# Reshaping a nanobody against a YafQ family toxin

A glutamate projects from a helix of the target, a YafQ family toxin of a type II toxin-antitoxin system, into a cluster of tyrosines on the starting nanobody.

Target: MTYTVHTTSKFERDIKRCKKRHLDINLLLETVEILKNTGSLPSQYHPHKLSGKYAGLWECHIQGDWLLIWSQDDTELILLFTDIGTHSDLF

Starting nanobody: DVQLVESGGGLVQAGGSLRLSCAASGFNISEVNMYWGRQAPGKGREWVSGIYVTKNVIAYASSVKGRFTISRDNAKNTLYLQMNNLKPEDTALYYCAKGEIVDLTISYYWGQGTQVTVSS

Predicted starting complex, target first:
Amino acid sequence: MTYTVHTTSKFERDIKRCKKRHLDINLLLETVEILKNTGSLPSQYHPHKLSGKYAGLWECHIQGDWLLIWSQDDTELILLFTDIGTHSDLF
Amino acid sequence: DVQLVESGGGLVQAGGSLRLSCAASGFNISEVNMYWGRQAPGKGREWVSGIYVTKNVIAYASSVKGRFTISRDNAKNTLYLQMNNLKPEDTALYYCAKGEIVDLTISYYWGQGTQVTVSS
């Protein structure tokens, strides 16, 4: 199964900022591809569901303090990437 | 120049095994993401498995997980797909691919494929 990938305008702005701050784009692309093709991530990424006001979203650790946040619909096979940044940037 | 040459396909009975090989030239398979895909008659190409180099992880499509094993021999610059407990629905043309990042996108360079036919 393969998920359809969407991004938000916020995510696109986050990407631009993260590139200037030395985010490894190759690692981000690998992360997205694994999610797209399997709907899950290996434990090295520490994926987990968020709670509270972000309930229903997923978070993982790409590299160091960099976090990736997305929503995932396993029925329609949709991934929507909403945020990327450090803990400081996002919380 | 980049070349990917698949081999090891054939006709096999259901429940049987095959090992596919993909000889690569023009690049080091240890330095890039490598994939297997397949295309059954009348269907689009399906991602089967990948080796991802940045975090050294391997992933499989759910339809083959537990039955197929992707591996590589860096000294021979060769990617493998060990296929066990084959089923008729595994019948397809199998391709290896290298991943390439272009303009924030992963694109695939595919080989010509090797045919696997699983009879019931």

Numbering runs sequentially along each chain, not by an antibody scheme. That glutamate is the target's E33, with E30 one turn away and the hydrophobic L27, L29 and I34 alongside. Every structure and effect on binding described here is computed, not measured. The parent is always the best design so far.

## Step 1: D103G

The binder's D103, in CDR3, has no steady contact with the target. Replacing it with glycine is predicted to be helpful, and G103 is carried forward. It only grazes target L29, while binder V57 gains target I34 and binder Y35 and Y52 lose their hydrogen bonds to E33. These contacts hardly explain the gain; removing negative charge near an acidic helix may contribute.

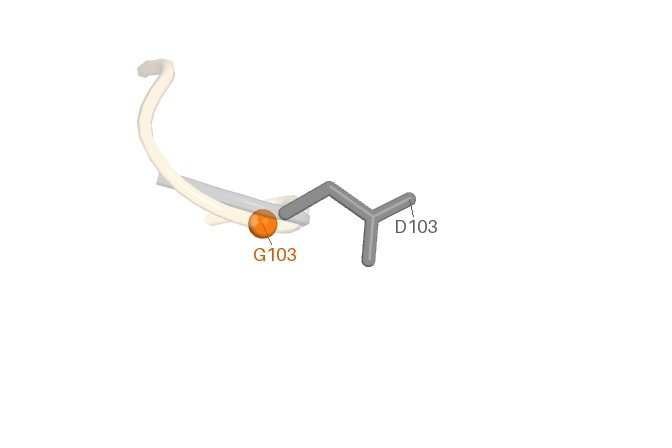
D103G, old side chain gray and new residue orange, with no target residue (blue in other close-ups) near enough to draw. The close-ups each come from a single predicted structure, whose polar contacts are dashed; the description keeps to bonds found in a majority of the models.

## Step 2: K55L

In CDR2, K55 lies against target L27 and Y45 and hydrogen-bonds to the backbone of I62. Leucine is predicted to destabilize the complex, so the parent stays. It keeps that packing and adds target E30 and T31, but loses the I62 bond. Possibly a bulky, branched side chain sits awkwardly beside E30.

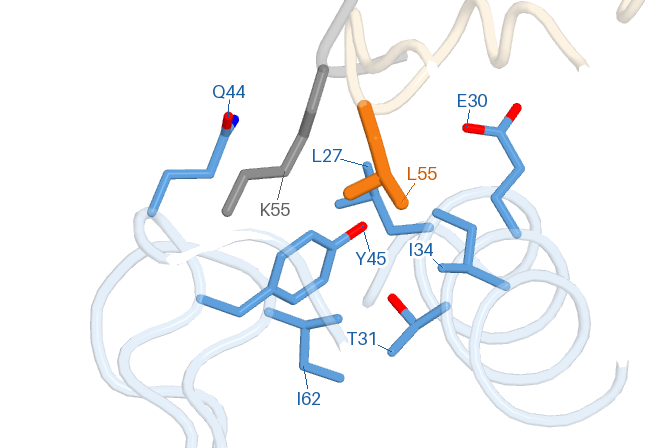
K55L with target L27, E30, T31, Y45 and I62.

## Step 3: K55A and I101V

The same lysine becomes alanine, while CDR3's I101, which touches target N26 and L29, becomes valine. Together they are predicted to be advantageous, and both enter the parent. A55 bonds to target E30 through its backbone, V101 keeps L29, and binder T54 and V57 gain N26 and P42 respectively. Smaller side chains may let CDR2 settle better, though neither replacement can be credited alone.

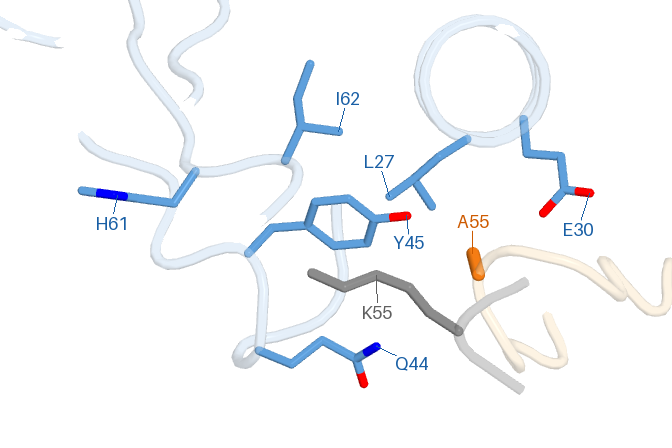
K55A with target L27, E30, Y45 and I62.

## Step 4: V57F

V57 in CDR2 rests on target I34 and P42. Phenylalanine here is predicted to be harmful. It holds P42 but loses I34, even as binder L104 picks up target I15 and I25. The ring is probably too large for the valine's niche.

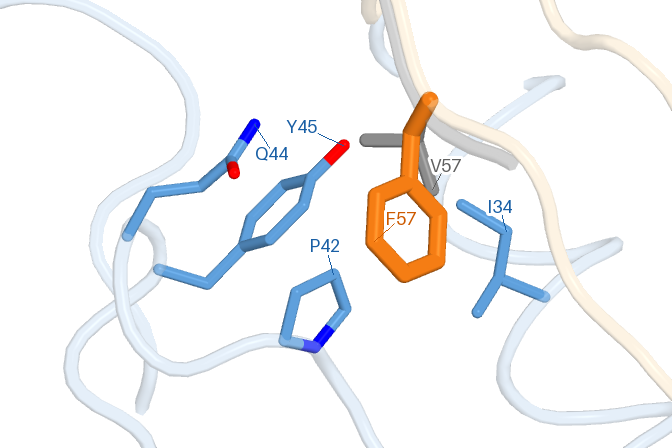
V57F with target I34, P42, Q44 and Y45.

## Step 5: N33S

The binder's N33, in CDR1, leans on target E30. Serine is predicted to be tolerated, with no real change, and the parent keeps asparagine. S33 hydrogen-bonds to E30 while binder Y52 loses its packing against E33, plausibly an even trade.

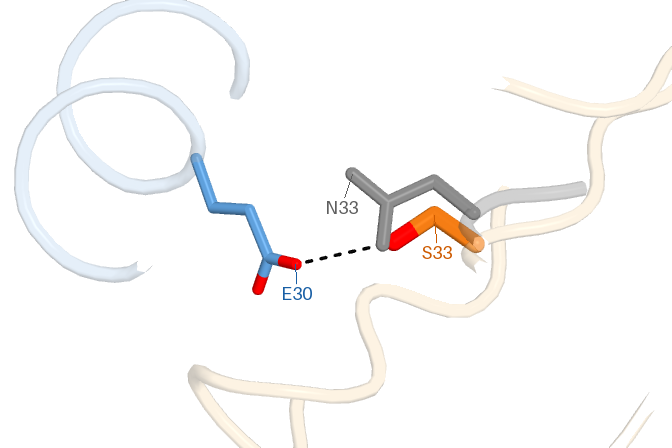
N33S beside target E30.

## Step 6: N33K

Lysine now replaces that asparagine next to target E30. The replacement is predicted to be damaging. Yet K33 forms a salt bridge with E30 and a hydrogen bond to target N26, so the contacts do not explain the loss. Confining a long, charged side chain may cost more than it returns.

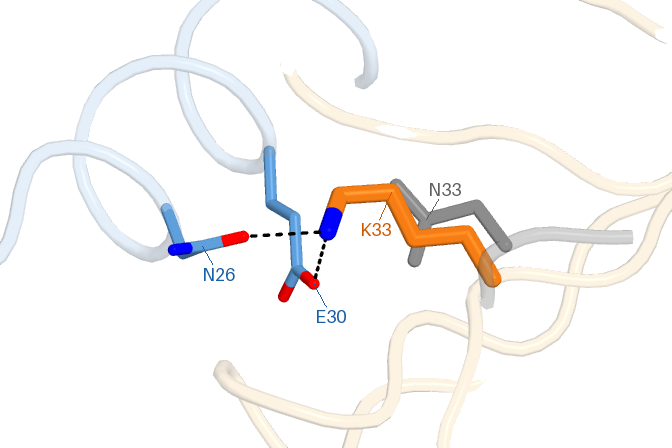
N33K with target N26 and E30.

## Step 7: A55P

Binder A55 meets target E30 through a backbone hydrogen bond. Proline is predicted to destabilize the complex severely, and no reliable binding arrangement emerges. Proline lacks an amide hydrogen and restricts the backbone, so it probably removes that bond and distorts CDR2.

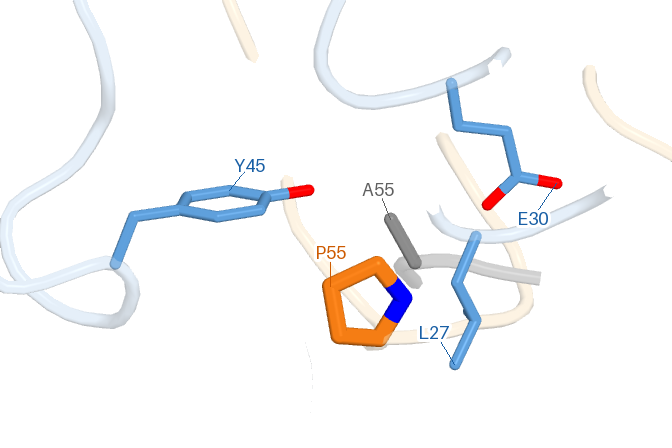
A55P with target L27, E30 and Y45.

## Step 8: V101S

Binder V101 sits against target L29. A serine is predicted to be harmless but no improvement, so valine stays. S101 merely brushes target N26 and L29, while binder L104 moves onto L29 and may compensate.

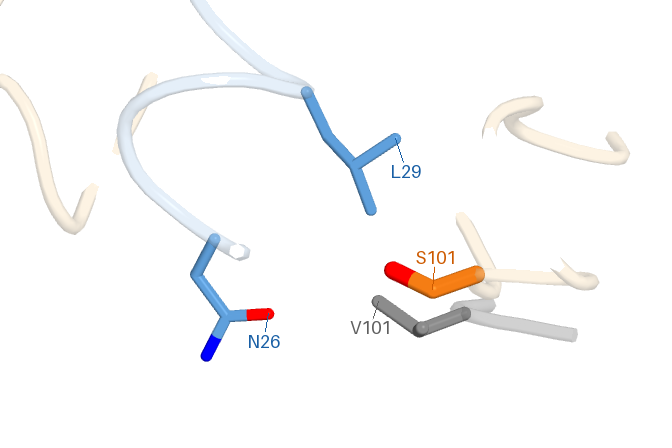
V101S near target N26 and L29.

## Step 9: Y52H

Y52 in CDR2 spreads across target E30, E33 and I34 and, in this parent, hydrogen-bonds to N37. Exchanging it for histidine is predicted to be harmful. H52 retains only E30 and I34, and binder V57 shifts from target I34 and P42 to Y45. The smaller ring apparently cannot span the same stretch of helix.

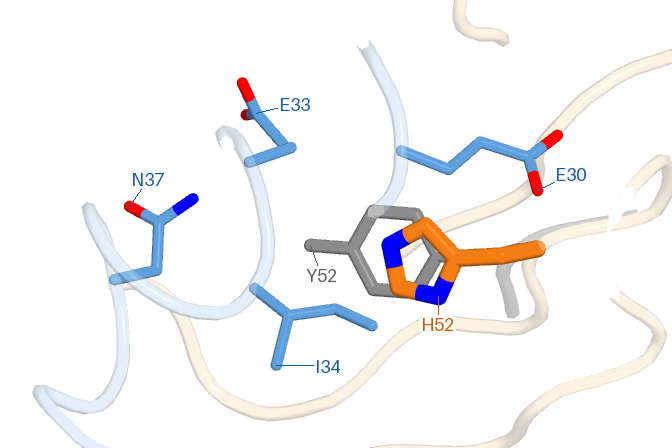
Y52H with target E30, E33, I34 and N37.

## Step 10: T54G

CDR2's T54 touches target N26 and L27 and bonds to E30 through both backbone and hydroxyl. Cutting it back to glycine is predicted to destabilize the complex. Only the backbone bond survives, and binder V57 loses its packing. The missing hydroxyl and a looser loop are both plausible causes.

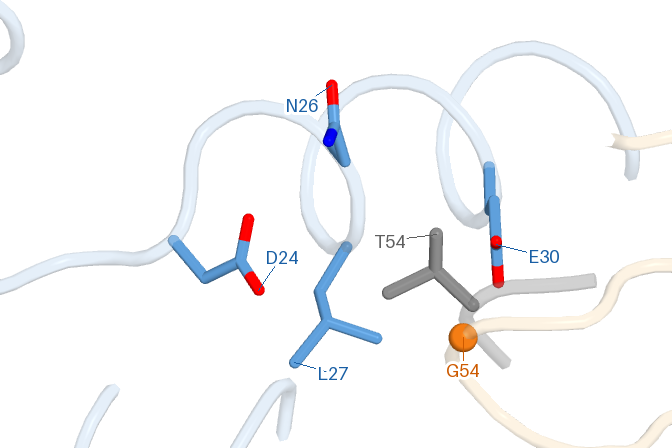
T54G with target D24, N26, L27 and E30.

## Step 11: N33W and Y108F

Binder N33 contacts target E30, and Y108 in CDR3 hydrogen-bonds to target E33. Replacing them with tryptophan and phenylalanine is predicted to be damaging. W33 covers target L29, E30 and E33, but F108 scarcely reaches E33, and binder I106 leaves L29. Either crowding or the lost hydroxyl could be responsible.

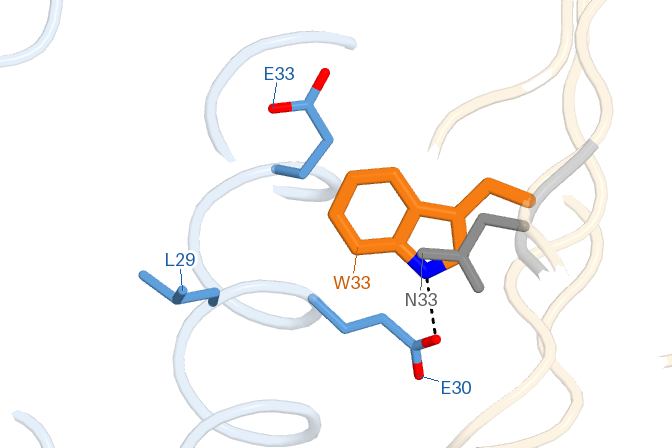
N33W with target L29, E30 and E33.

## Step 12: Y108K

This time only binder Y108 changes, putting lysine where tyrosine bonds to target E33. That is predicted to stabilize the complex, and K108 joins the parent. It forms a salt bridge with E33, and binder Y35 and Y52 regain their hydrogen bonds to that glutamate, although binder I106 loses it. A positive charge flanked by neutral donors seems well suited to this carboxylate.

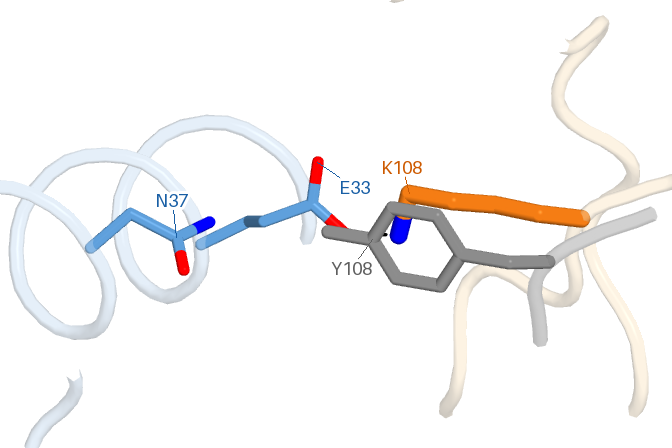
Y108K with target E33 and N37.

## Step 13: A55P and V101I

Binder A55, backbone-bonded to target E30, becomes proline, and V101, on target L29, reverts to isoleucine. The pair is predicted to be very harmful. I101 recovers target N26, but P55 makes no lasting contact and neighbouring T54 also loses its backbone bond to E30. Given step 7, proline is the likely culprit.

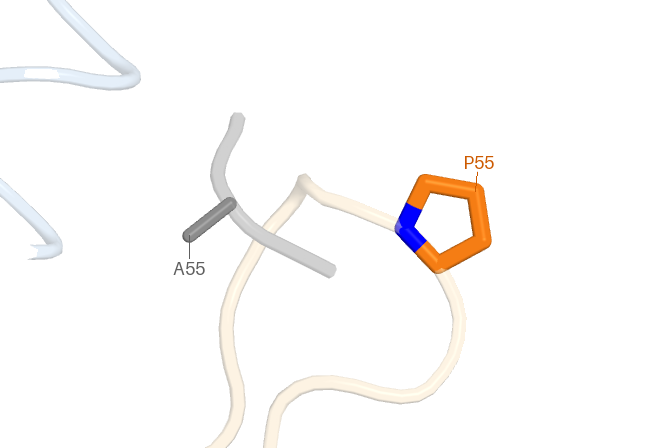
A55P, with the old binder laid onto the new pose and no target residue near enough to draw.

## Step 14: Y35R

Y35 in CDR1 both packs against target E33 and hydrogen-bonds to it. Arginine is predicted to be highly damaging. It makes a salt bridge with E33, but the ring's packing is gone, and binder T54, V57 and I106 each lose contacts. The ring may help seat the helix, and a second positive charge may add little where K108 already pairs with E33.

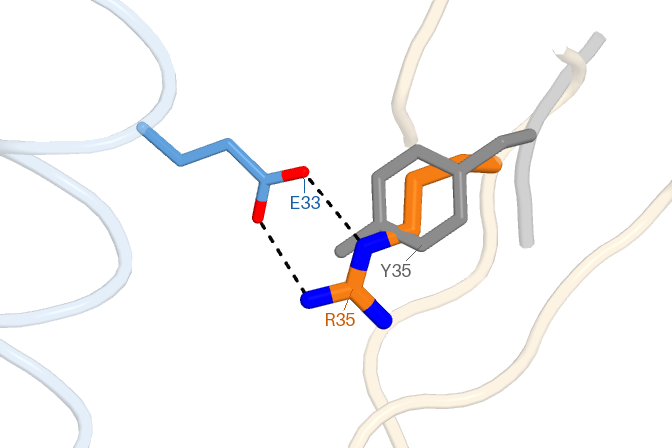
Y35R beside target E33.

## Step 15: T54S

Binder T54 still touches target N26 and L27 and bonds to E30. With serine, predicted binding is essentially unchanged, and the parent keeps threonine. S54 preserves all those contacts. Taken with the glycine result, this suggests the hydroxyl matters more than the methyl.

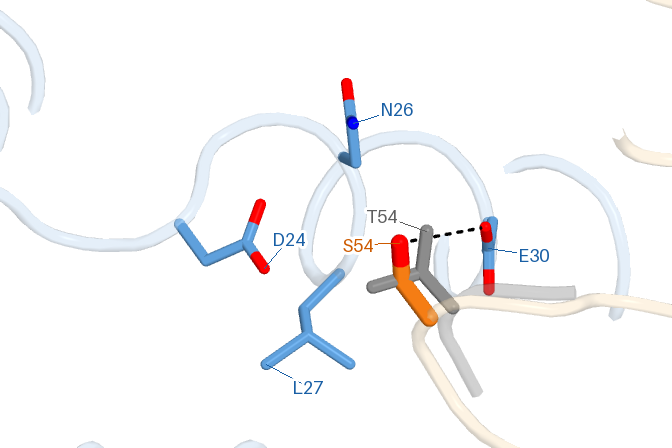
T54S with target D24, N26, L27 and E30.

## Step 16: Y52P

Binder Y52 now covers target E30, E33 and I34 and hydrogen-bonds to E33. Proline in its place is predicted to destabilize the complex greatly. P52 touches only E30, binder N33 lets go of E30, and Y35 loses its bond to E33. Losing the ring and constraining the backbone probably disturb the network around both glutamates.

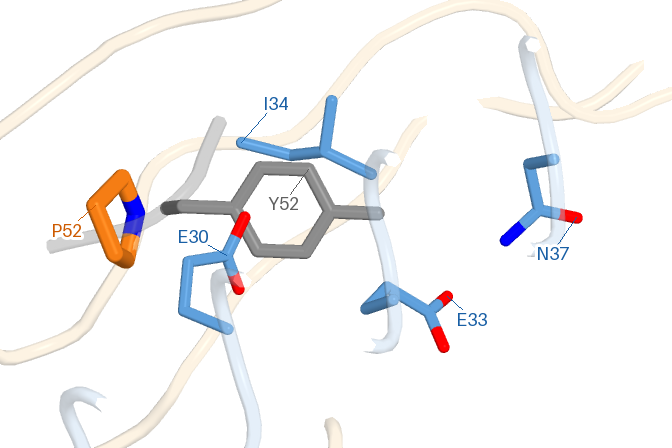
Y52P with target E30, E33, I34 and N37.

## What the target wants

The best design comes from step 12 and carries K55A, I101V, D103G and Y108K. It is predicted to bind far better than the start, with a confidently modelled interface.

Final nanobody: DVQLVESGGGLVQAGGSLRLSCAASGFNISEVNMYWGRQAPGKGREWVSGIYVTANVIAYASSVKGRFTISRDNAKNTLYLQMNNLKPEDTALYYCAKGEVVGLTISKYWGQGTQVTVSS

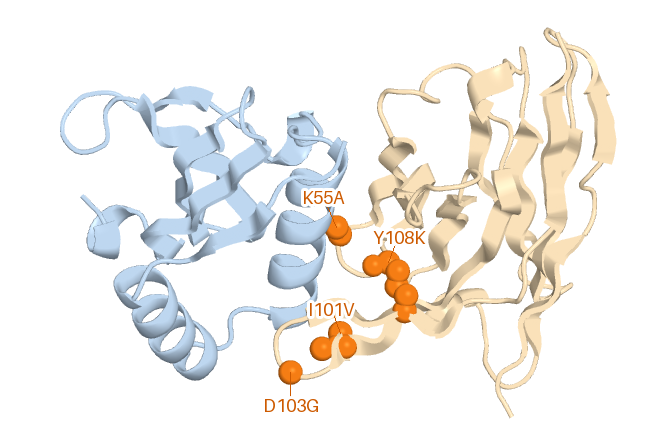
The final complex, target pale blue and binder pale orange, with side chains that differ from the start as orange spheres.

The predictions favor a binder built around the target's two glutamates. For E33, they favor lysine at binder position 108 and tyrosines at 35 and 52. For E30, they favor a small hydroxyl side chain at 54, backbone hydrogen bonds from 54 and 55, and a compact polar residue at 33.

Around that core, modest side chains suit the binder: alanine at 55, valine at 57 against target I34 and P42, valine or serine at 101, and glycine rather than aspartate at 103. Binder W47 and I106 also contact the target, but are never varied.

The predictions disfavor proline at 52 or 55, histidine at 52, glycine at 54, leucine at 55 and phenylalanine at 57. Positive charge needs careful placement: lysine at 33 and arginine at 35 both form modelled salt bridges, yet both are predicted to weaken binding.